# A nanobody against a UPF0033 domain-containing protein

The target is a UPF0033 domain-containing protein from Actinomycetes, possibly one domain of a longer chain.

Target sequence: MSPPIGPVEDSDDPAPDLDARGLKCPLPVIRLARLARDLPAGTTLHVLADDPAAESDIPAWTRMRGHTVTLERRGGHTAYAVVLG

The binder is a nanobody of 124 residues.

Starting sequence: QVQLVESGGGLVQAGGSLRLSCAASRYTSSNIVAAWFRRAPGKEREFVAAIFAAIGHTYYADSVKGRFTISRDHAKNTVSLQMNSLRPEDTAVYYCAIVDLSSDDPPGDDDFYWGQGTRVTVSA

In silico complex, binder last:
Amino acid sequence: MSPPIGPVEDSDDPAPDLDARGLKCPLPVIRLARLARDLPAGTTLHVLADDPAAESDIPAWTRMRGHTVTLERRGGHTAYAVVLG
Amino acid sequence: QVQLVESGGGLVQAGGSLRLSCAASRYTSSNIVAAWFRRAPGKEREFVAAIFAAIGHTYYADSVKGRFTISRDHAKNTVSLQMNSLRPEDTAVYYCAIVDLSSDDPPGDDDFYWGQGTRVTVSA
Repeated sequence: MSPPIGPVEDSDDPAPDLDARGLKCPLPVIRLARLARDLPAGTTLHVLADDPAAESDIPAWTRMRGHTVTLERRGGHTAYAVVLG
Repeated sequence: QVQLVESGGGLVQAGGSLRLSCAASRYTSSNIVAAWFRRAPGKEREFVAAIFAAIGHTYYADSVKGRFTISRDHAKNTVSLQMNSLRPEDTAVYYCAIVDLSSDDPPGDDDFYWGQGTRVTVSA
């Protein structure tokens, strides 16, 4: 019997396409923009970041590029699902 | 390619002020991040300040917060760093850096195009 099942905040995250935890803003949005440059519309990118300013930077960038984003705060970071437009 | 030229460095006494400027060959959109980094002798390059031009958000290292102000003049294609209340530990070569988030071109080192640097010396 494995006791460490608990609903740890990490267990439900998909493997990220960009792990920007540990990066200070504005680096997370820069790396996201780089990753997205050659990907087709409809692609979903999963991003993790822990600098709170990314919660402004990433959505602002998605609006300017015609993408959409949803975010969910975890205990030590925020997870973003970015759908490319 | 974006070409960056810094100016405004020099020698100043502690408590003084300097204004650094960075001229870019072009800013093709508001979808850019502009930044200042610095390198003190024997130390690694460290982040100083950045601006995400599209939304006007600014970011500062804790060591400069409240003393330095980054700004952008889109019409003049310039980014500036106003440095007030300077301290000897601010002595460094200051580098301007830019990435255009709308460009398909690969960015330079660390996702930025870099200027050549301008030297700031703060004497006690």

The site is mostly helical. One stretch of the target runs from the loop residues C25 and P26 through nonpolar L27, V29, I30 and A33, with R31, R34 and R37 alongside. Another contributes A53, S56, D57, A60, W61, M64 and R65.

All structures and binding effects here are model predictions, and experiments might show otherwise. Each variant is made from, and compared with, the incumbent, the best design so far.

## CDR3 and CDR2 against the helices

If D104→W is introduced in CDR3, the predicted verdict for binding is improvement. The aspartate only grazes target R37, whereas the tryptophan residue forms a backbone hydrogen bond with it. Elsewhere, binder H57 bonds to target D57, and target R34 trades a salt bridge with binder D111 for backbone hydrogen bonds with P106 and D110. The benefit may therefore come from a resettled loop more than from the indole ring. This variant becomes the incumbent.

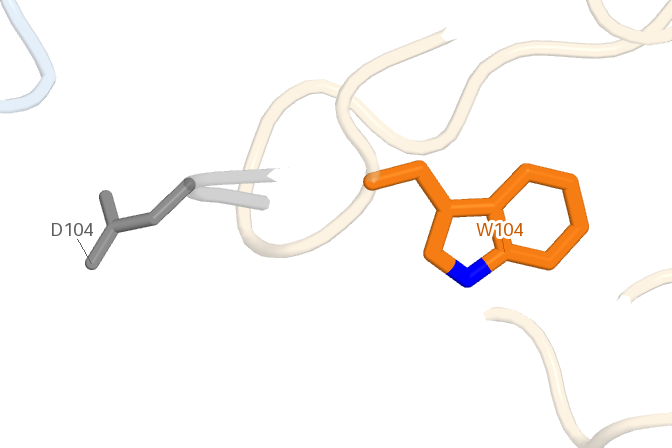
D104→W, old side chain gray and new orange, with no target residue (blue in these close-ups) near enough to be drawn. Throughout, dashed lines are the polar contacts of just the one model drawn; only those that persist from model to model count as bonds in the text.

L101→Y, also in CDR3, is predicted to make the nanobody a far looser binder. Leucine sits among target V29, I30, A33 and W61, while the tyrosine variant finds no reliable placement. A rigid ring with a polar tip probably fits this nonpolar patch poorly.

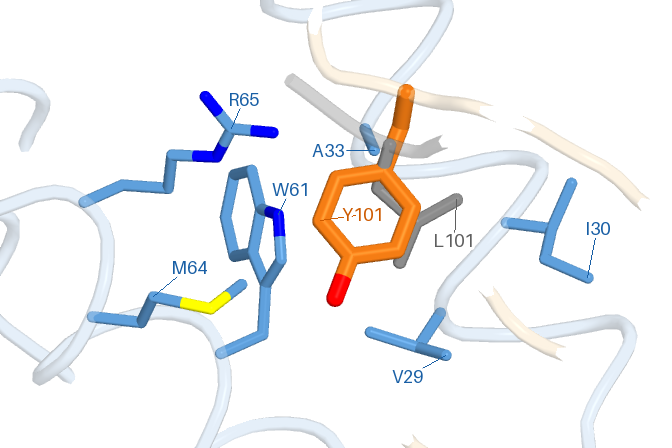
L101→Y among target V29, I30, A33, W61, M64 and R65.

Our calculations indicate that F52→Y in CDR2, together with L101→T, strongly disfavors complex formation. Binder F52 lies against target D57 in the incumbent, but the variant's pose is too uncertain to read. Short, polar threonine plausibly underfills the space leucine occupies, although the two edits cannot be separated.

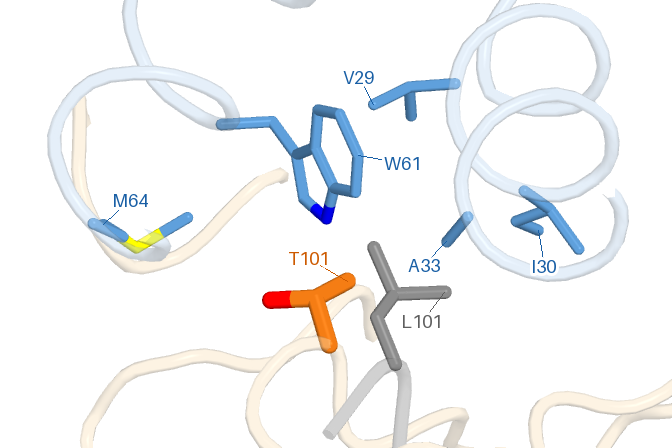
L101→T beside target V29, I30, A33, W61 and M64.

With Y59→M in CDR2, the computed verdict is impairment. Tyrosine covers target C25 and P26 and hydrogen-bonds to D57. Methionine touches P26 and D57 but loses C25 and the bond. The binder also shifts, parting its V33 from target P26 and its F52 from target D57. A flat ring may brace this edge better than a flexible chain.

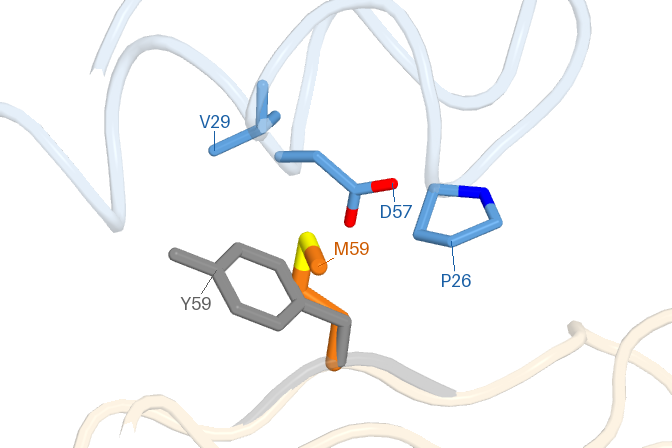
Y59→M with target P26, V29 and D57.

## The rim and the central patch

T28→L in CDR1 with G56→D in CDR2 is expected to make a tighter binder, and both edits are kept. Neither position touches the target consistently, before or after. Binder F52 gains contact with target W61, and binder I55 with target S56, but the contacts do not explain how either edit would cause this.

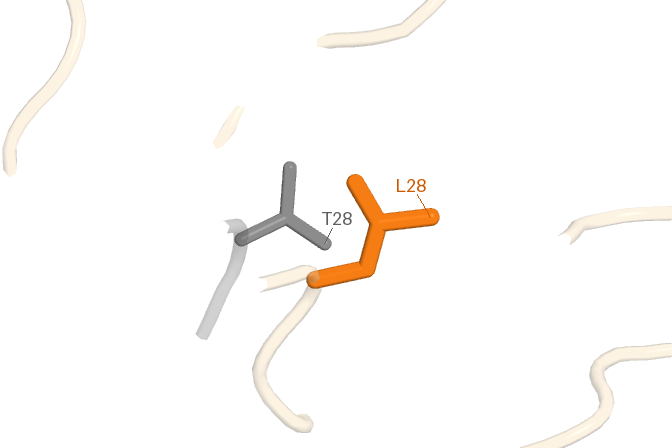
T28→L, with no target residue close enough to be drawn.

The calculations indicate that V99→A with F112→I, both in CDR3, heavily disfavors the complex. Both original side chains rest on target I30, and with smaller replacements no dependable pose emerges. Burying I30 appears important, though either edit could account for most of the loss.

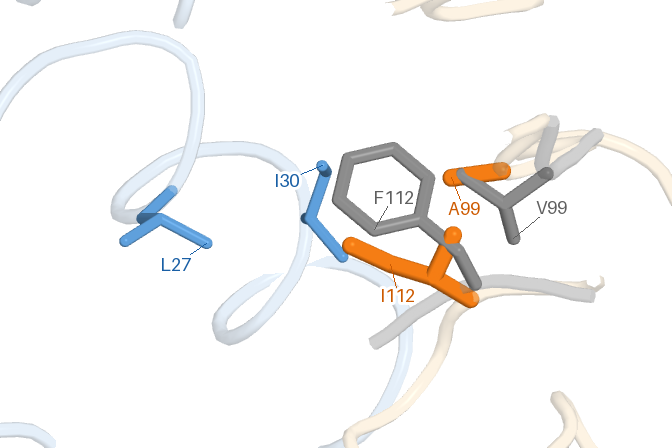
V99→A and F112→I near target L27 and I30.

If N31→G in CDR1 and W104→D are introduced, predicted binding improves, and both carry forward. Glycine gives up most of asparagine's contact with target M64. In the incumbent, W104 no longer has a steady partner, whereas the restored aspartate forms a salt bridge with target R65. Binder L101 also gains backbone hydrogen bonds to target W61 and R65, while CDR2 loses some contacts. Charge pairing is a plausible cause, but glycine's backbone freedom may contribute.

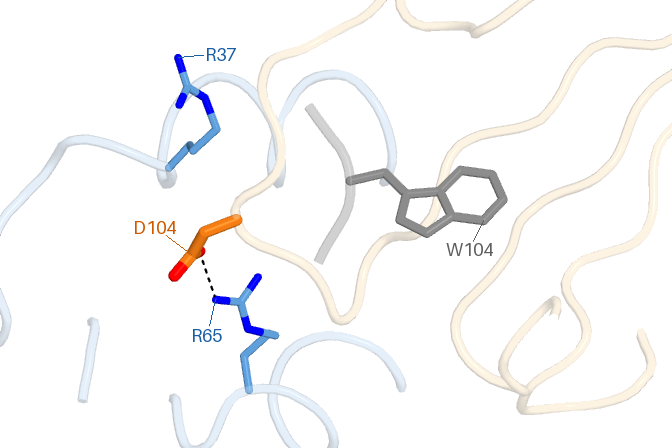
W104→D with target R37 and R65.

L101→W makes the modelled binder far looser than the incumbent. Tryptophan keeps leucine's packing against target V29, I30 and W61 and adds A33 and M64, but loses the backbone bond to W61. Binder V33 also leaves target I30, and binder S102 leaves target M64. The large ring seems to pry other parts of the interface away, so touching more residues need not mean fitting better.

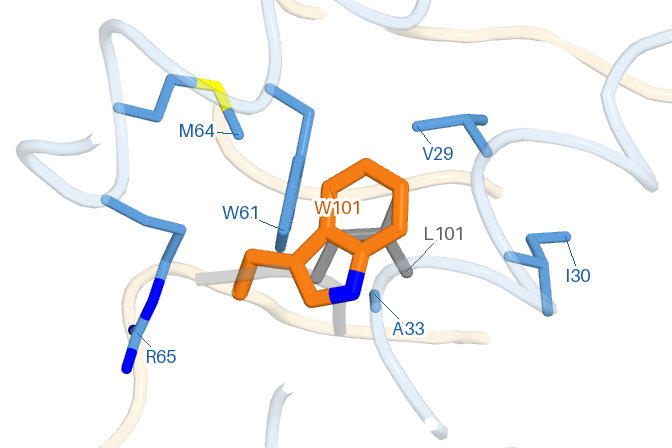
L101→W among target V29, I30, A33, W61, M64 and R65.

## The P26 edge and the arginine flank

Our calculations indicate that Y59→F, with P106→L in CDR3, favors complex formation, giving a new incumbent. Phenylalanine stays on target C25 and P26 and reaches target A53. It cannot hydrogen-bond to target D57, but binder H57 takes up that role. Where proline only brushes target R37, leucine lies against A33 and R37 and makes a backbone bond to the latter. Arginine's long stem offers surface for such nonpolar packing. Either edit, or both, may supply the gain.

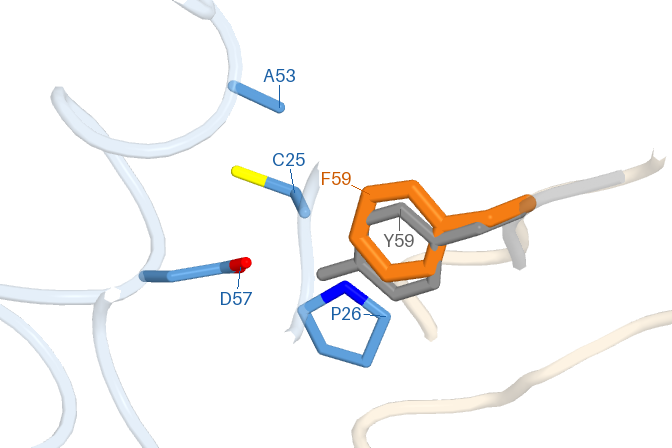
Y59→F with target C25, P26, A53 and D57.

If D104→P and L106→D are introduced, the expected verdict is impairment. Proline removes the salt bridge to target R65. The new aspartate pairs with target R37 but lacks leucine's contact with target A33 and its backbone bond. Moving the negative charge along the loop apparently does not repay these losses.

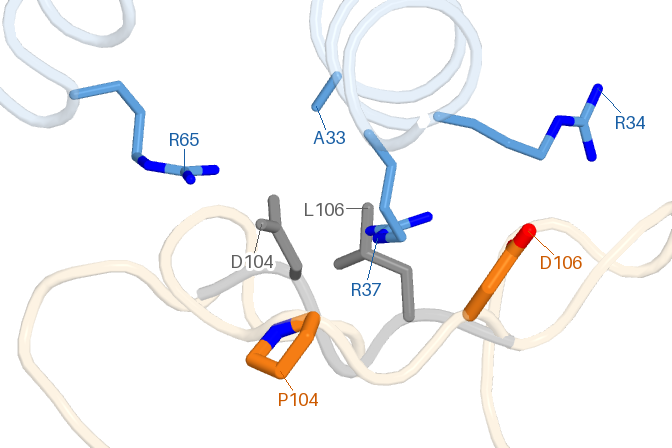
D104→P and L106→D with target A33, R34, R37 and R65.

F59→Y, with P107→A in CDR3, is predicted to loosen binding. Tyrosine regains its hydrogen bond to target D57 but leaves target A53. Alanine loses proline's faint contact with target R34 and R37, and neighboring binder L106 loses its backbone bond to R37. The hydroxyl may be unhelpful here, or proline may be holding the loop in shape.

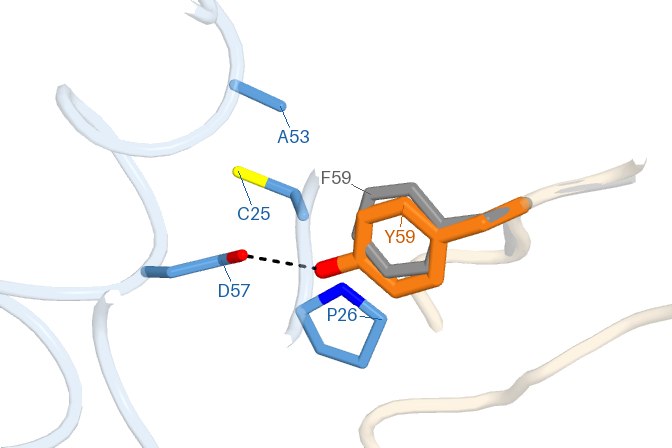
F59→Y beside target C25, P26, A53 and D57.

By our calculations, the CDR3 pair S103→E and D111→W disfavors the complex. Position 103 goes from skimming target R65 to making a backbone hydrogen bond with it. Tryptophan keeps the aspartate's contacts with target L27, I30 and R31 but cannot replace its salt bridges to R31 and R34. Losing that charge complementarity is the likelier cost.

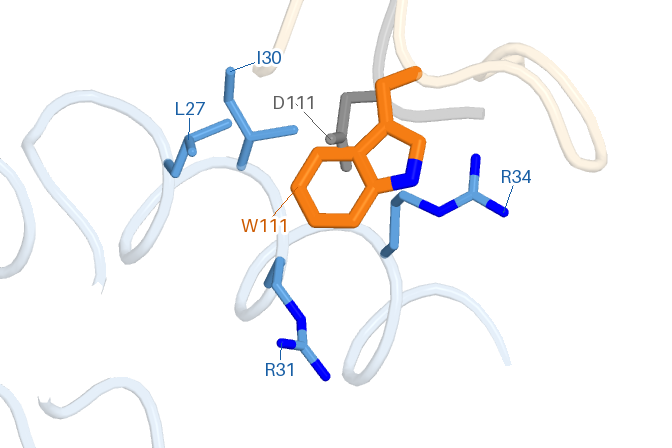
D111→W with target L27, I30, R31 and R34.

## Around target D57 and I30

With F52→N and A53→S in the binder's CDR2, the predicted verdict is impairment. Phenylalanine spans target D57, A60 and M64, whereas asparagine offers only a hydrogen bond to D57. Binder position 53 has no lasting contact in either form, and binder H57 loses its hold on target A53 and D57. Reduced packing along this helix may be responsible.

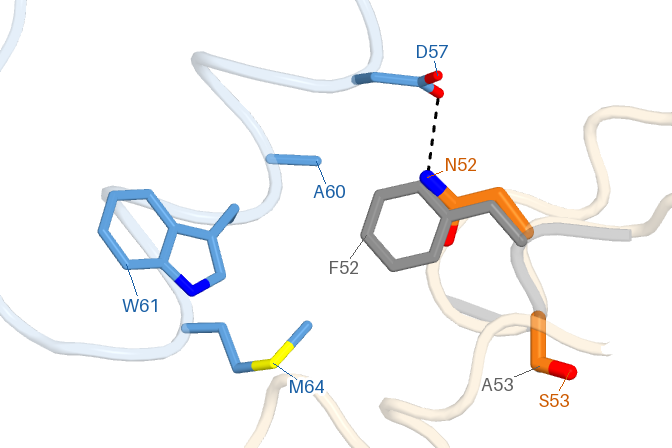
Binder edits F52→N and A53→S with target D57, A60, W61 and M64.

F52→K with F59→Y is expected to make a far looser binder. Lysine forms a salt bridge with target D57 but abandons A60 and M64, while tyrosine loses target P26. Binder V33, A50 and I55 also lose nonpolar contacts. An ion pair must pay for shedding water, and this one probably cannot offset so much lost packing.

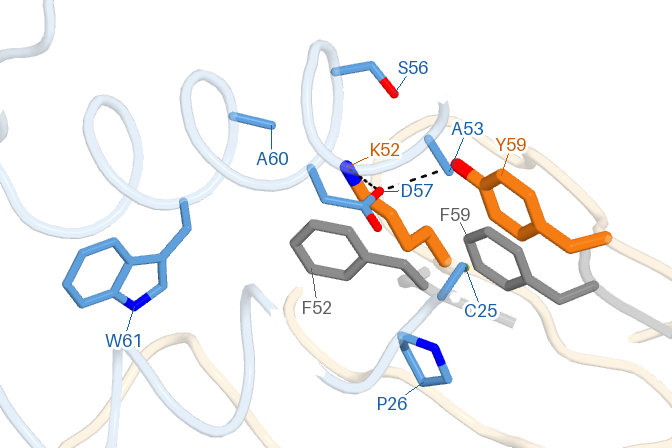
F52→K and F59→Y with target C25, P26, A53, S56, D57, A60 and W61.

Our calculations indicate that F52→N alone disfavors complex formation. Again a hydrogen bond to target D57 replaces the ring's contact with D57, A60 and M64, this time with no changes elsewhere. The edit is thus enough to impair predicted binding without A53→S, which suggests that covering the helix matters more here than pairing with its acid.

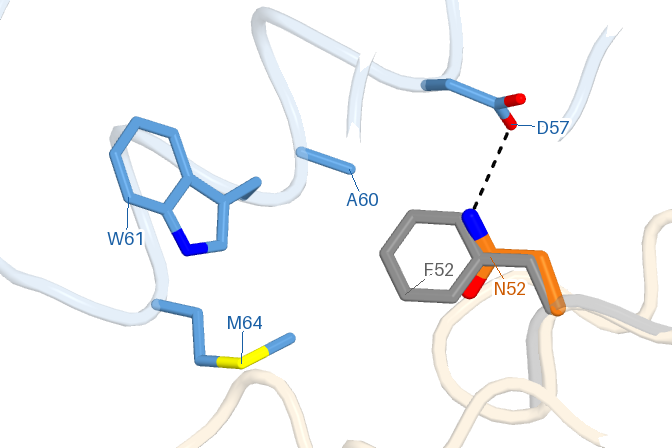
F52→N with target D57, A60, W61 and M64.

If A50→L in CDR2 and L101→I are introduced, the computed verdict is severe impairment. The larger residue at 50 adds target C25 to its P26 contact, but binder F59 loses P26. Isoleucine keeps target W61, trades V29 and I30 for A33 and M64, and loses the backbone bond. Crowding at 50 and branching close to the backbone at 101 are both plausible causes.

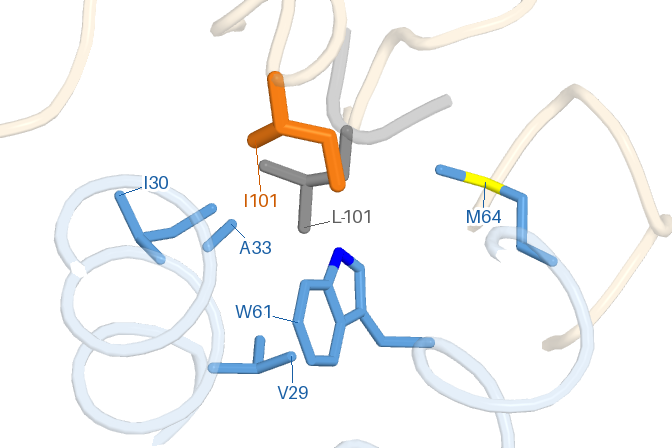
L101→I among target V29, I30, A33, W61 and M64.

G31→Y with V99→Q is predicted to make binding much looser. Tyrosine rests on target M64, which glycine hardly reaches, and glutamine keeps valine's contact with target I30. However, binder F52, S102 and L106 lose target A60, M64 and A33, respectively. A polar amide against I30 may be costly, and tyrosine may displace its neighbors.

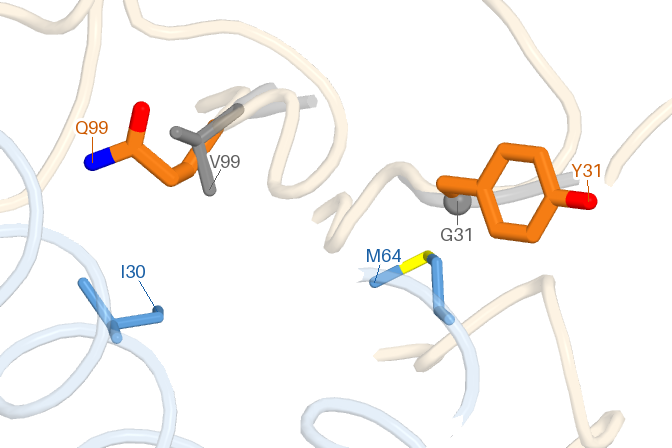
G31→Y and V99→Q with target I30 and M64.

The calculations indicate that H57→R in CDR2, with L106→D, disfavors the complex. Histidine touches target A53 and hydrogen-bonds to target D57, whereas arginine bonds to target S56 and forms a salt bridge with D57. Aspartate pairs with target R37 but again gives up A33 and the backbone bond, and binder D110 loses its bond to target R34. The added ion pairs seem worth less than the fit they replace.

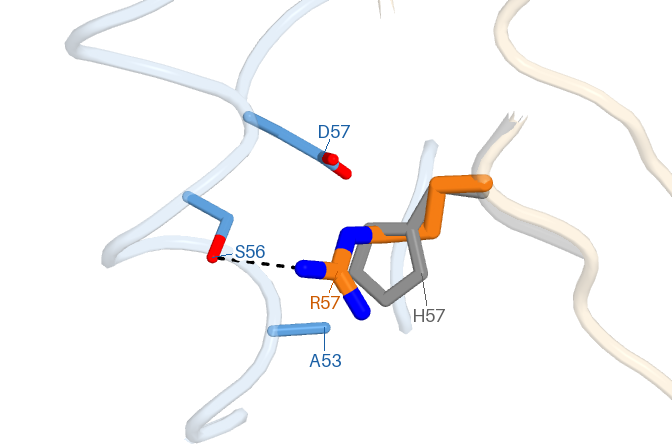
H57→R with target A53, S56 and D57.

## The whole interface

The best design of the series carries T28→L, N31→G, G56→D, Y59→F and P106→L. It is predicted to bind far better than the start, with a confidently modelled interface.

Final sequence: QVQLVESGGGLVQAGGSLRLSCAASRYLSSGIVAAWFRRAPGKEREFVAAIFAAIDHTFYADSVKGRFTISRDHAKNTVSLQMNSLRPEDTAVYYCAIVDLSSDDLPGDDDFYWGQGTRVTVSA

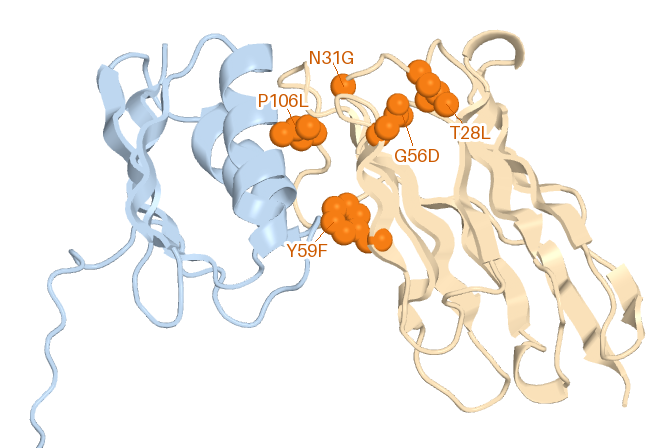
The final complex, target pale blue and binder pale orange, with side chains that differ from the start as orange spheres.

The predictions favor a closely fitted nonpolar center, with binder L101 against target V29, I30 and W61, and binder V33, V99 and F112 around I30. Every variant that alters 99, 101 or 112 fares far worse, although only the aromatic replacements at 101 are tested alone.

In CDR2, they favor phenylalanine at 52 across target D57, A60 and M64, and an aromatic ring at 59 over target C25 and P26. Paired edits point more tentatively to phenylalanine over tyrosine at 59, a small residue at 50 and histidine at 57.

Along the arginines, the favored binder has aspartate at 104 for target R65, aspartate at 111 for target R31 and R34, and leucine at 106 against target A33 and R37. The predictions argue against bulky rings at 101, smaller or polar side chains around target I30, and giving up established packing to gain a hydrogen bond or salt bridge.